User: The target is capsule biosynthesis GfcC from Alteromonadaceae.

Target sequence: MKRHLGCLLALCLLSQAVTAAQLSFNAQNTIITFDKPVKLAEVLATLPDPHSVYWAGAEVYELDSPKAEAQRADVMQLLANLIRRQSSGSARHTLLSDLYRDISDWHLMRRLNIDVDFDQARLNPKRNPGFVSGRYYIKAKPSMQSVSLVGPIGAQQTLTFNNASTVRDYLEQATPADSSDKDYVYVIEPDGKVSKQGIAYWNNTHYKPMPGSVIYLPLQTDLFSDDIEQLNDHIARLLQHRM

Starting minibinder: SDEDARLRDSAGYALFHILRDIVNRVRARLYADPDRRRERLHVHVRMRLGGRDFAYNVDLEVEVER

Structure prediction before any mutation:
Amino acid sequence: MKRHLGCLLALCLLSQAVTAAQLSFNAQNTIITFDKPVKLAEVLATLPDPHSVYWAGAEVYELDSPKAEAQRADVMQLLANLIRRQSSGSARHTLLSDLYRDISDWHLMRRLNIDVDFDQARLNPKRNPGFVSGRYYIKAKPSMQSVSLVGPIGAQQTLTFNNASTVRDYLEQATPADSSDKDYVYVIEPDGKVSKQGIAYWNNTHYKPMPGSVIYLPLQTDLFSDDIEQLNDHIARLLQHRM
Amino acid sequence: SDEDARLRDSAGYALFHILRDIVNRVRARLYADPDRRRERLHVHVRMRLGGRDFAYNVDLEVEVER
């Protein structure tokens, strides 16, 4: 029980002290774990070829954050309230119940709203945020050549990116559900920014999404349906966290 | 000054290139050895540019997934 037990206790204490900082980044099938706080430029420098990445489309996720699930819960609460106000068996009750079921099954991971760009991080201190702890996933690709179309319900559509195409041009290639709003869509850009864009004759913004953007076709809103508009906004913001 | 900023940018660019090359060599070594999935690094790089010394130190672990 003597010197060997004392050595074991000392080793356990030293081991715990060494493992205090848990800061890791998973990218391209490689996990890099740092022993101290680092800045974004250092992290991105460990990628195999940081100069070949389409940085405008790069995404960083935080694995252990509860934020995405908290936002799902908010959406689910709004849906539950709306479902309770609909007649059982109505088309709208069925639509909202199906949406509830779909969103409950979404795979979510908190996406950070940061600009991820190696040259910017290296050259501009304001674009080089620090990381202290946590587990992160970096999704970085050499190119993105598509725009995704997501309706309120149904299959996601993937369309070929065209730098001359507006949101409305992409919608003309698709078959929106009858339950989709006719006046607005939401655009979730690769950097995580969410915007609402007019698509009707009277409000068309002629917005050109970046490669890798998601266009969310929201539920149709009535003039006096603030609850549906709130639901659509929350769903669009939840989509920035959908894997 | 503008001179100091240019030297610091050049040193930073070179240091990050060296870090990438070191990590890439480790990644290649781990992929070539089916019995090893991780390796610990102590990166210490020094250089002199325009009569000034620049140094970078980091401890990290590289793990590959298969």

All structures and binding outcomes here come from computation rather than measurement.

What does the first step, E61N in the binder's second strand, do?

Model: It scores about level with the start, which remains the running best. Either residue forms a backbone hydrogen bond with target T33, an interaction that needs no side-chain charge.

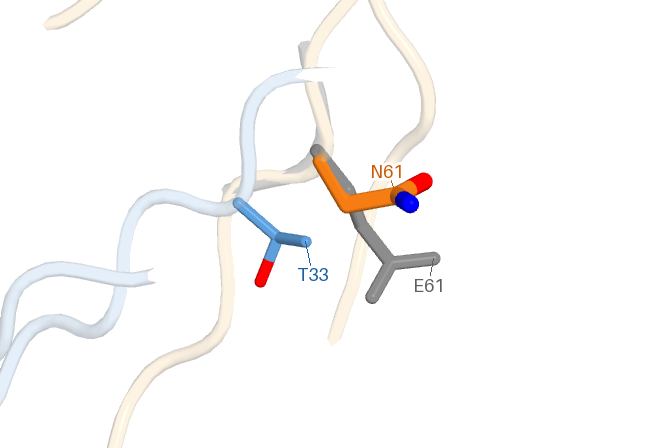
E61N beside target T33, with the old side chain gray, the new one orange and the target blue. These views use one predicted model apiece and draw its polar contacts as dashes; the text counts only contacts that most of the models share.

User: What about F16Y+E61L?

Model: The pair scores below the running best. On the binder's first helix, Y16 touches the same target residues as F16: A41, E42, A45, F118 and R122. L61 keeps the backbone bond to T33, while binder E63 loses its packing against target I31. Neither replacement can be blamed alone.

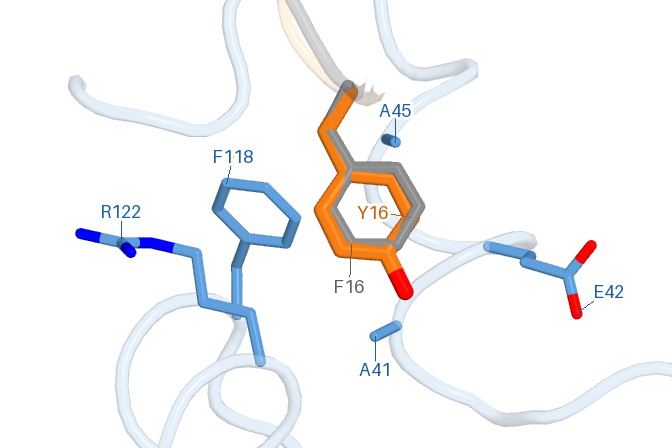
F16Y with target A41, E42, A45, F118 and R122.

User: And Y56F, in the second strand?

Model: It also scores below. The ring still rests against target E42, but the hydrogen bond to it disappears with the hydroxyl. That loss probably outweighs a new contact between binder D9 and target L123.

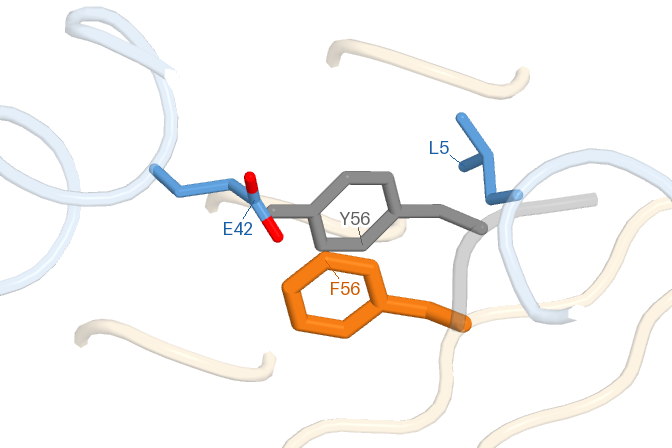
Y56F with target L5 and E42.

User: How does V23H+V62P fare?

Model: It falls far below the running best, with no reliable binding position predicted. Helical V23 originally touches target T46, and strand residue V62 touches target I32. Histidine is bulkier and more polar, and proline disrupts strands, so either could be responsible.

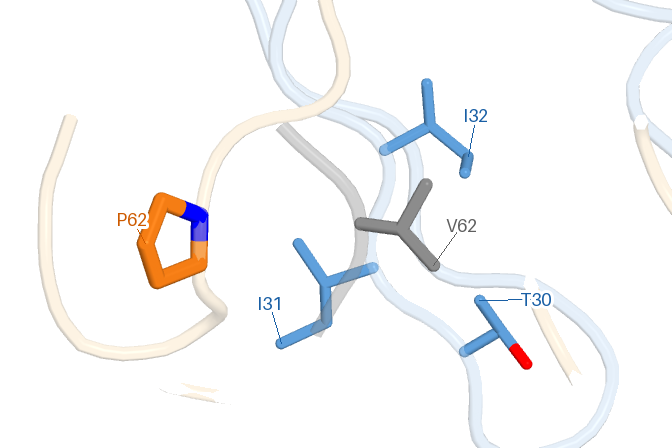
V62P, overlaid on the earlier pose, with target T30, I31 and I32.

User: And V62F+E65T?

Model: This scores far below too, and its placement is uncertain. Phenylalanine may crowd target I32. In the binder's tail, threonine may be too short to match E65, which hydrogen-bonds to target N26, pairs backbones with N29 and touches I31. The two effects cannot be separated.

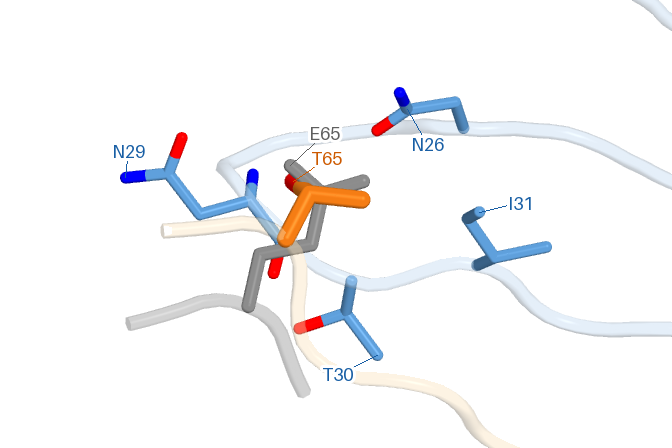
E65T with target N26, N29, T30 and I31.

User: What happens with D59N, in the second strand?

Model: It roughly ties, so the running best stands. D59 pairs backbones with target D35 but puts two negative charges together. Asparagine removes that repulsion and adds hydrogen bonds to D35. However, the binder shifts: its V58 trades target F34 for K36, its L60 leaves I32, and its R40 loses a salt bridge to D35. Gains and losses seem to cancel.

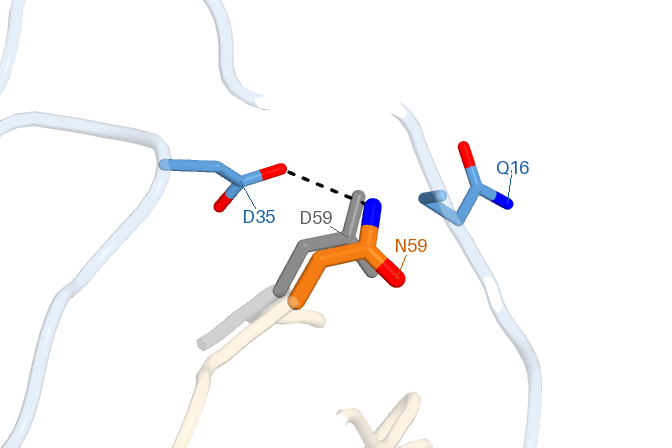
D59N with target Q16 and D35, the old binder overlaid on the new pose.

User: What about R27G, on the first helix?

Model: The score drops far below the running best, without a dependable pose. R27 hydrogen-bonds to target T30 and the backbone of T46, and lies against P48. Glycine has no side chain to do this and may also loosen the helix.

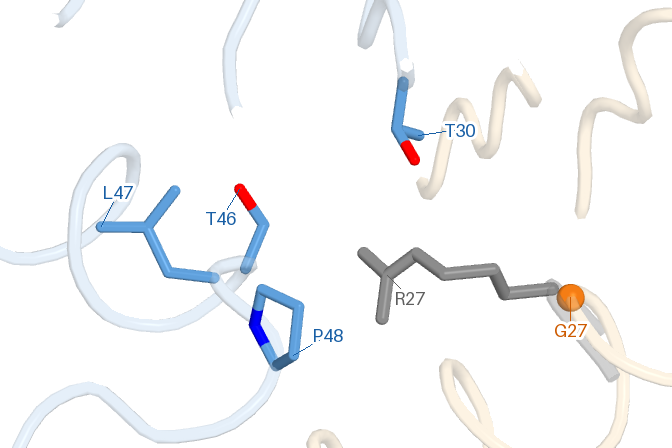
R27G, overlaid on the earlier pose, with target T30, T46, L47 and P48.

User: And D9E+R20Q, on that same helix?

Model: This pair scores above the start and becomes the running best. D9 only grazes target R122 and L123, whereas the longer E9 settles against L123. R20 leans on target P48 and P50, while Q20 keeps the P50 contact and hydrogen-bonds to the P48 backbone. Either replacement, or both, could supply the gain.

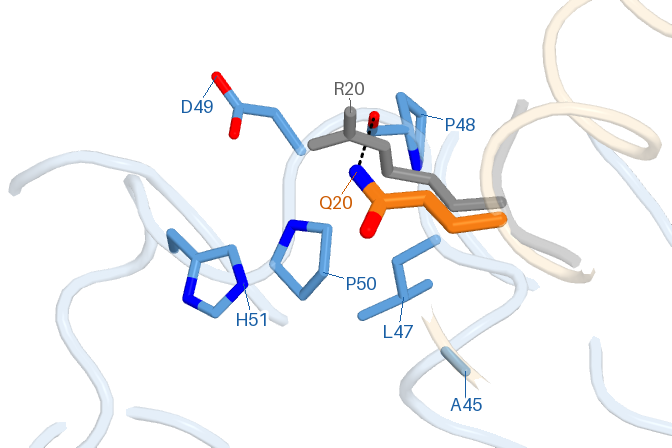
R20Q with target A45 and the stretch from L47 to H51.

User: How does D59R do on that design?

Model: It scores far below the running best. Arginine keeps the backbone pairing and forms a salt bridge with target D35, but binder R40 loses its own bridge, and binder L60 leaves target I32. Similar losses occur with D59N, so the contacts do not explain the size of the drop.

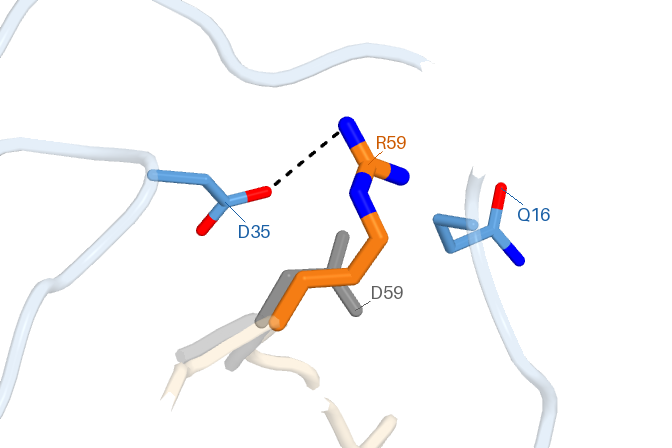
D59R with target Q16 and D35, the old binder overlaid on the new pose.

User: What about E9K+E61D?

Model: Together they land far below. K9 still touches target L123, and D61 keeps the backbone bond to T33, so the contacts offer no explanation. Lysine might be repelled by target R122, and aspartate generally suits strands poorly, but neither is isolated.

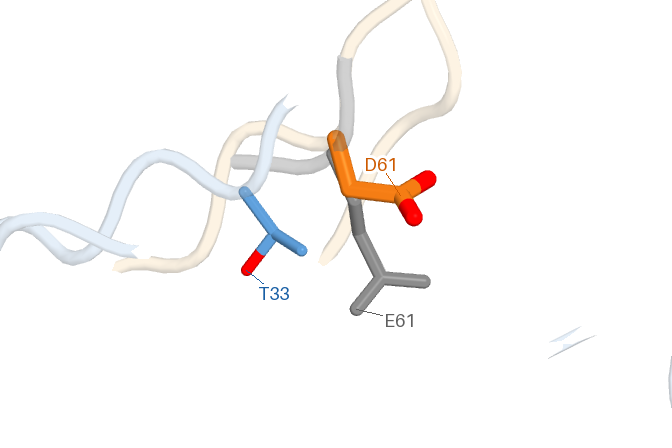
E61D beside target T33.

User: And E63L, in the second strand?

Model: It scores far below the running best, and no convincing complex emerges. E63 pairs backbones with target I31 and rests against it. Leucine could in principle do both, so the polar side chain may matter in ways these contacts miss.

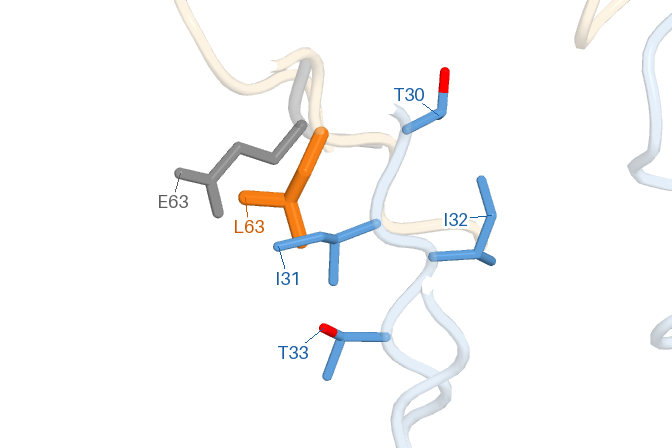
E63L, overlaid on the earlier pose, with target T30 through T33.

User: What does Q20R+N24K do?

Model: It falls far below, with no trustworthy placement. Both original helix residues hydrogen-bond to the backbone of target P48. Since the starting design docks with R20, the long, charged K24 is the likelier cause, though it is not tested alone.

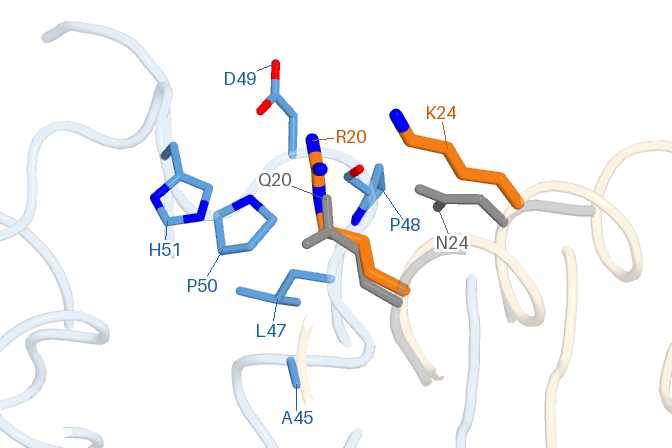
Q20R+N24K, overlaid on the earlier pose, with target A45 and L47 through H51.

User: And E63V+E65D?

Model: Again the score is far below the running best and the pose unresolved. These glutamates hold the binder's end against target I31 and N29. Both replacements shorten the side chain, and valine also removes a charge, but their contributions are unclear.

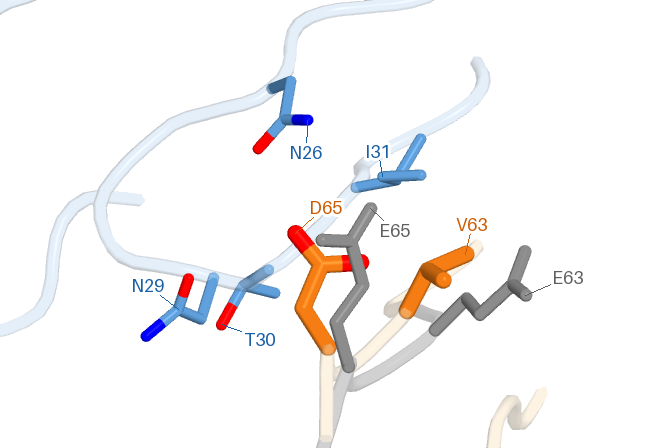
E63V+E65D, overlaid on the earlier pose, with target N26, N29, T30 and I31.

User: What about D59G?

Model: It scores above the running best and takes its place. Glycine keeps the backbone pairing with target D35, adds another hydrogen bond to it through the backbone and removes the charge repulsion. Binder V58 moves from target F34 to K36, binder L19 leaves T46, and the R40 salt bridge goes. Asparagine and arginine also remove the repulsion without improving the score, so having no side chain may be what helps.

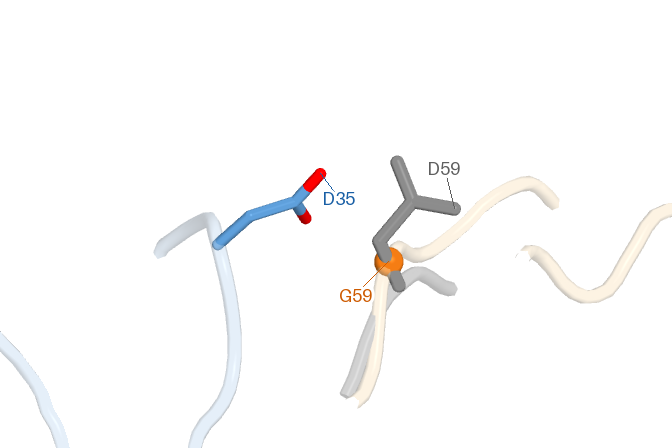
D59G beside target D35.

User: How does F16Y fare by itself on this design?

Model: It scores far below, without a credible pose. F16 sits against target A41, E42, A45 and R122, and an added hydroxyl may fit poorly beside the alanines. That agrees with the earlier decline of F16Y+E61L, although tyrosine still docks there.

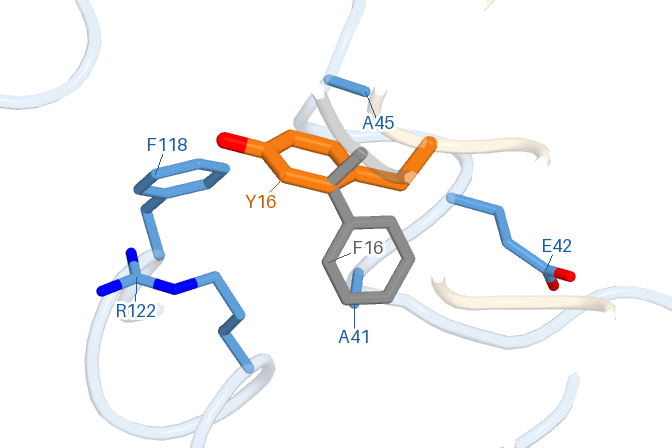
F16Y with target A41, E42, A45, F118 and R122.

User: And L19E, on the first helix?

Model: This ends up far below the running best, with its placement in doubt. L19 only brushes target E42 and A45. Glutamate may repel E42 or disturb the binder's own hydrophobic packing.

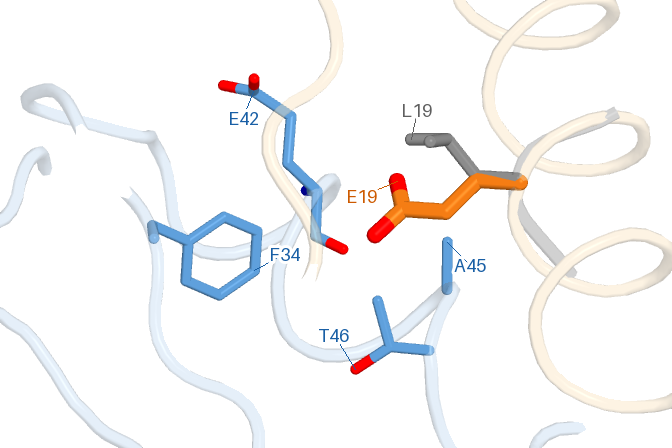
L19E, overlaid on the earlier pose, with target F34, E42, A45 and T46.

User: What about N24Y+V62R?

Model: The pair scores far below and yields no reliable complex. Tyrosine replaces the small amide bonded to target P48's backbone, and arginine brings bulk and charge to target I32. Either could be at fault.

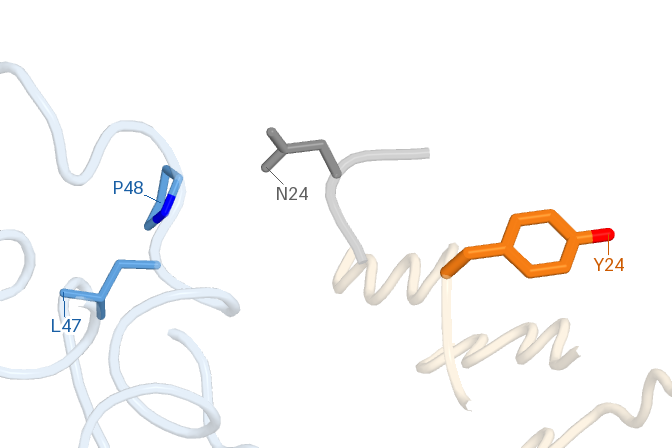
N24Y, overlaid on the earlier pose, with target L47 and P48.

User: Which design is best overall, and what does this target want?

Model: The best carries D9E+R20Q+D59G, scores above the start and has a confidently predicted interface.

Final sequence: SDEDARLRESAGYALFHILQDIVNRVRARLYADPDRRRERLHVHVRMRLGGRDFAYNVGLEVEVER

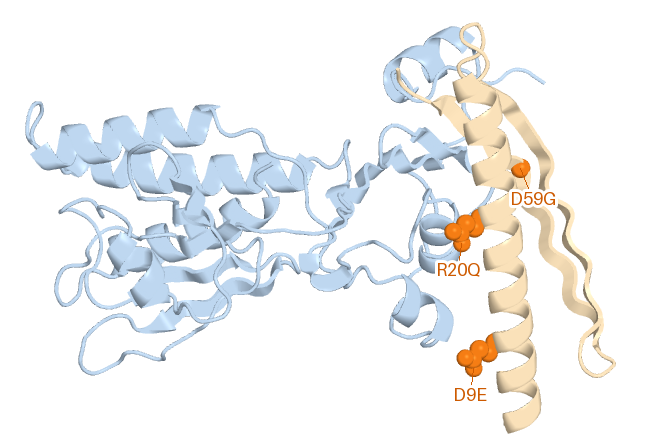
The final complex, with the target pale blue, the binder pale orange and the changed side chains as orange spheres.

The predictions favor a binder strand paired along target N29, I31, T33 and D35, with a helix alongside. On that strand and its tail, they favor Y56 for its hydroxyl bond to target E42, glycine at 59, hydrophobic L60 and compact V62 against target F34 and I32, and glutamates at 63 and 65. Position 61 bonds through its backbone and tolerates asparagine.

On the helix, they favor F16 against target A41 and A45, hydrophobic L19, V23 against T46, small polar N24 at the P48 backbone, and R27 reaching T30 and T46. E9 and Q20 are favored as a pair. The evidence for 23, 24, 62 and 65 comes only from combined replacements.

The predictions argue against tyrosine at 16, glutamate at 19, glycine at 27, phenylalanine at 56, leucine at 63, and arginine at 59, even though that arginine gains a salt bridge.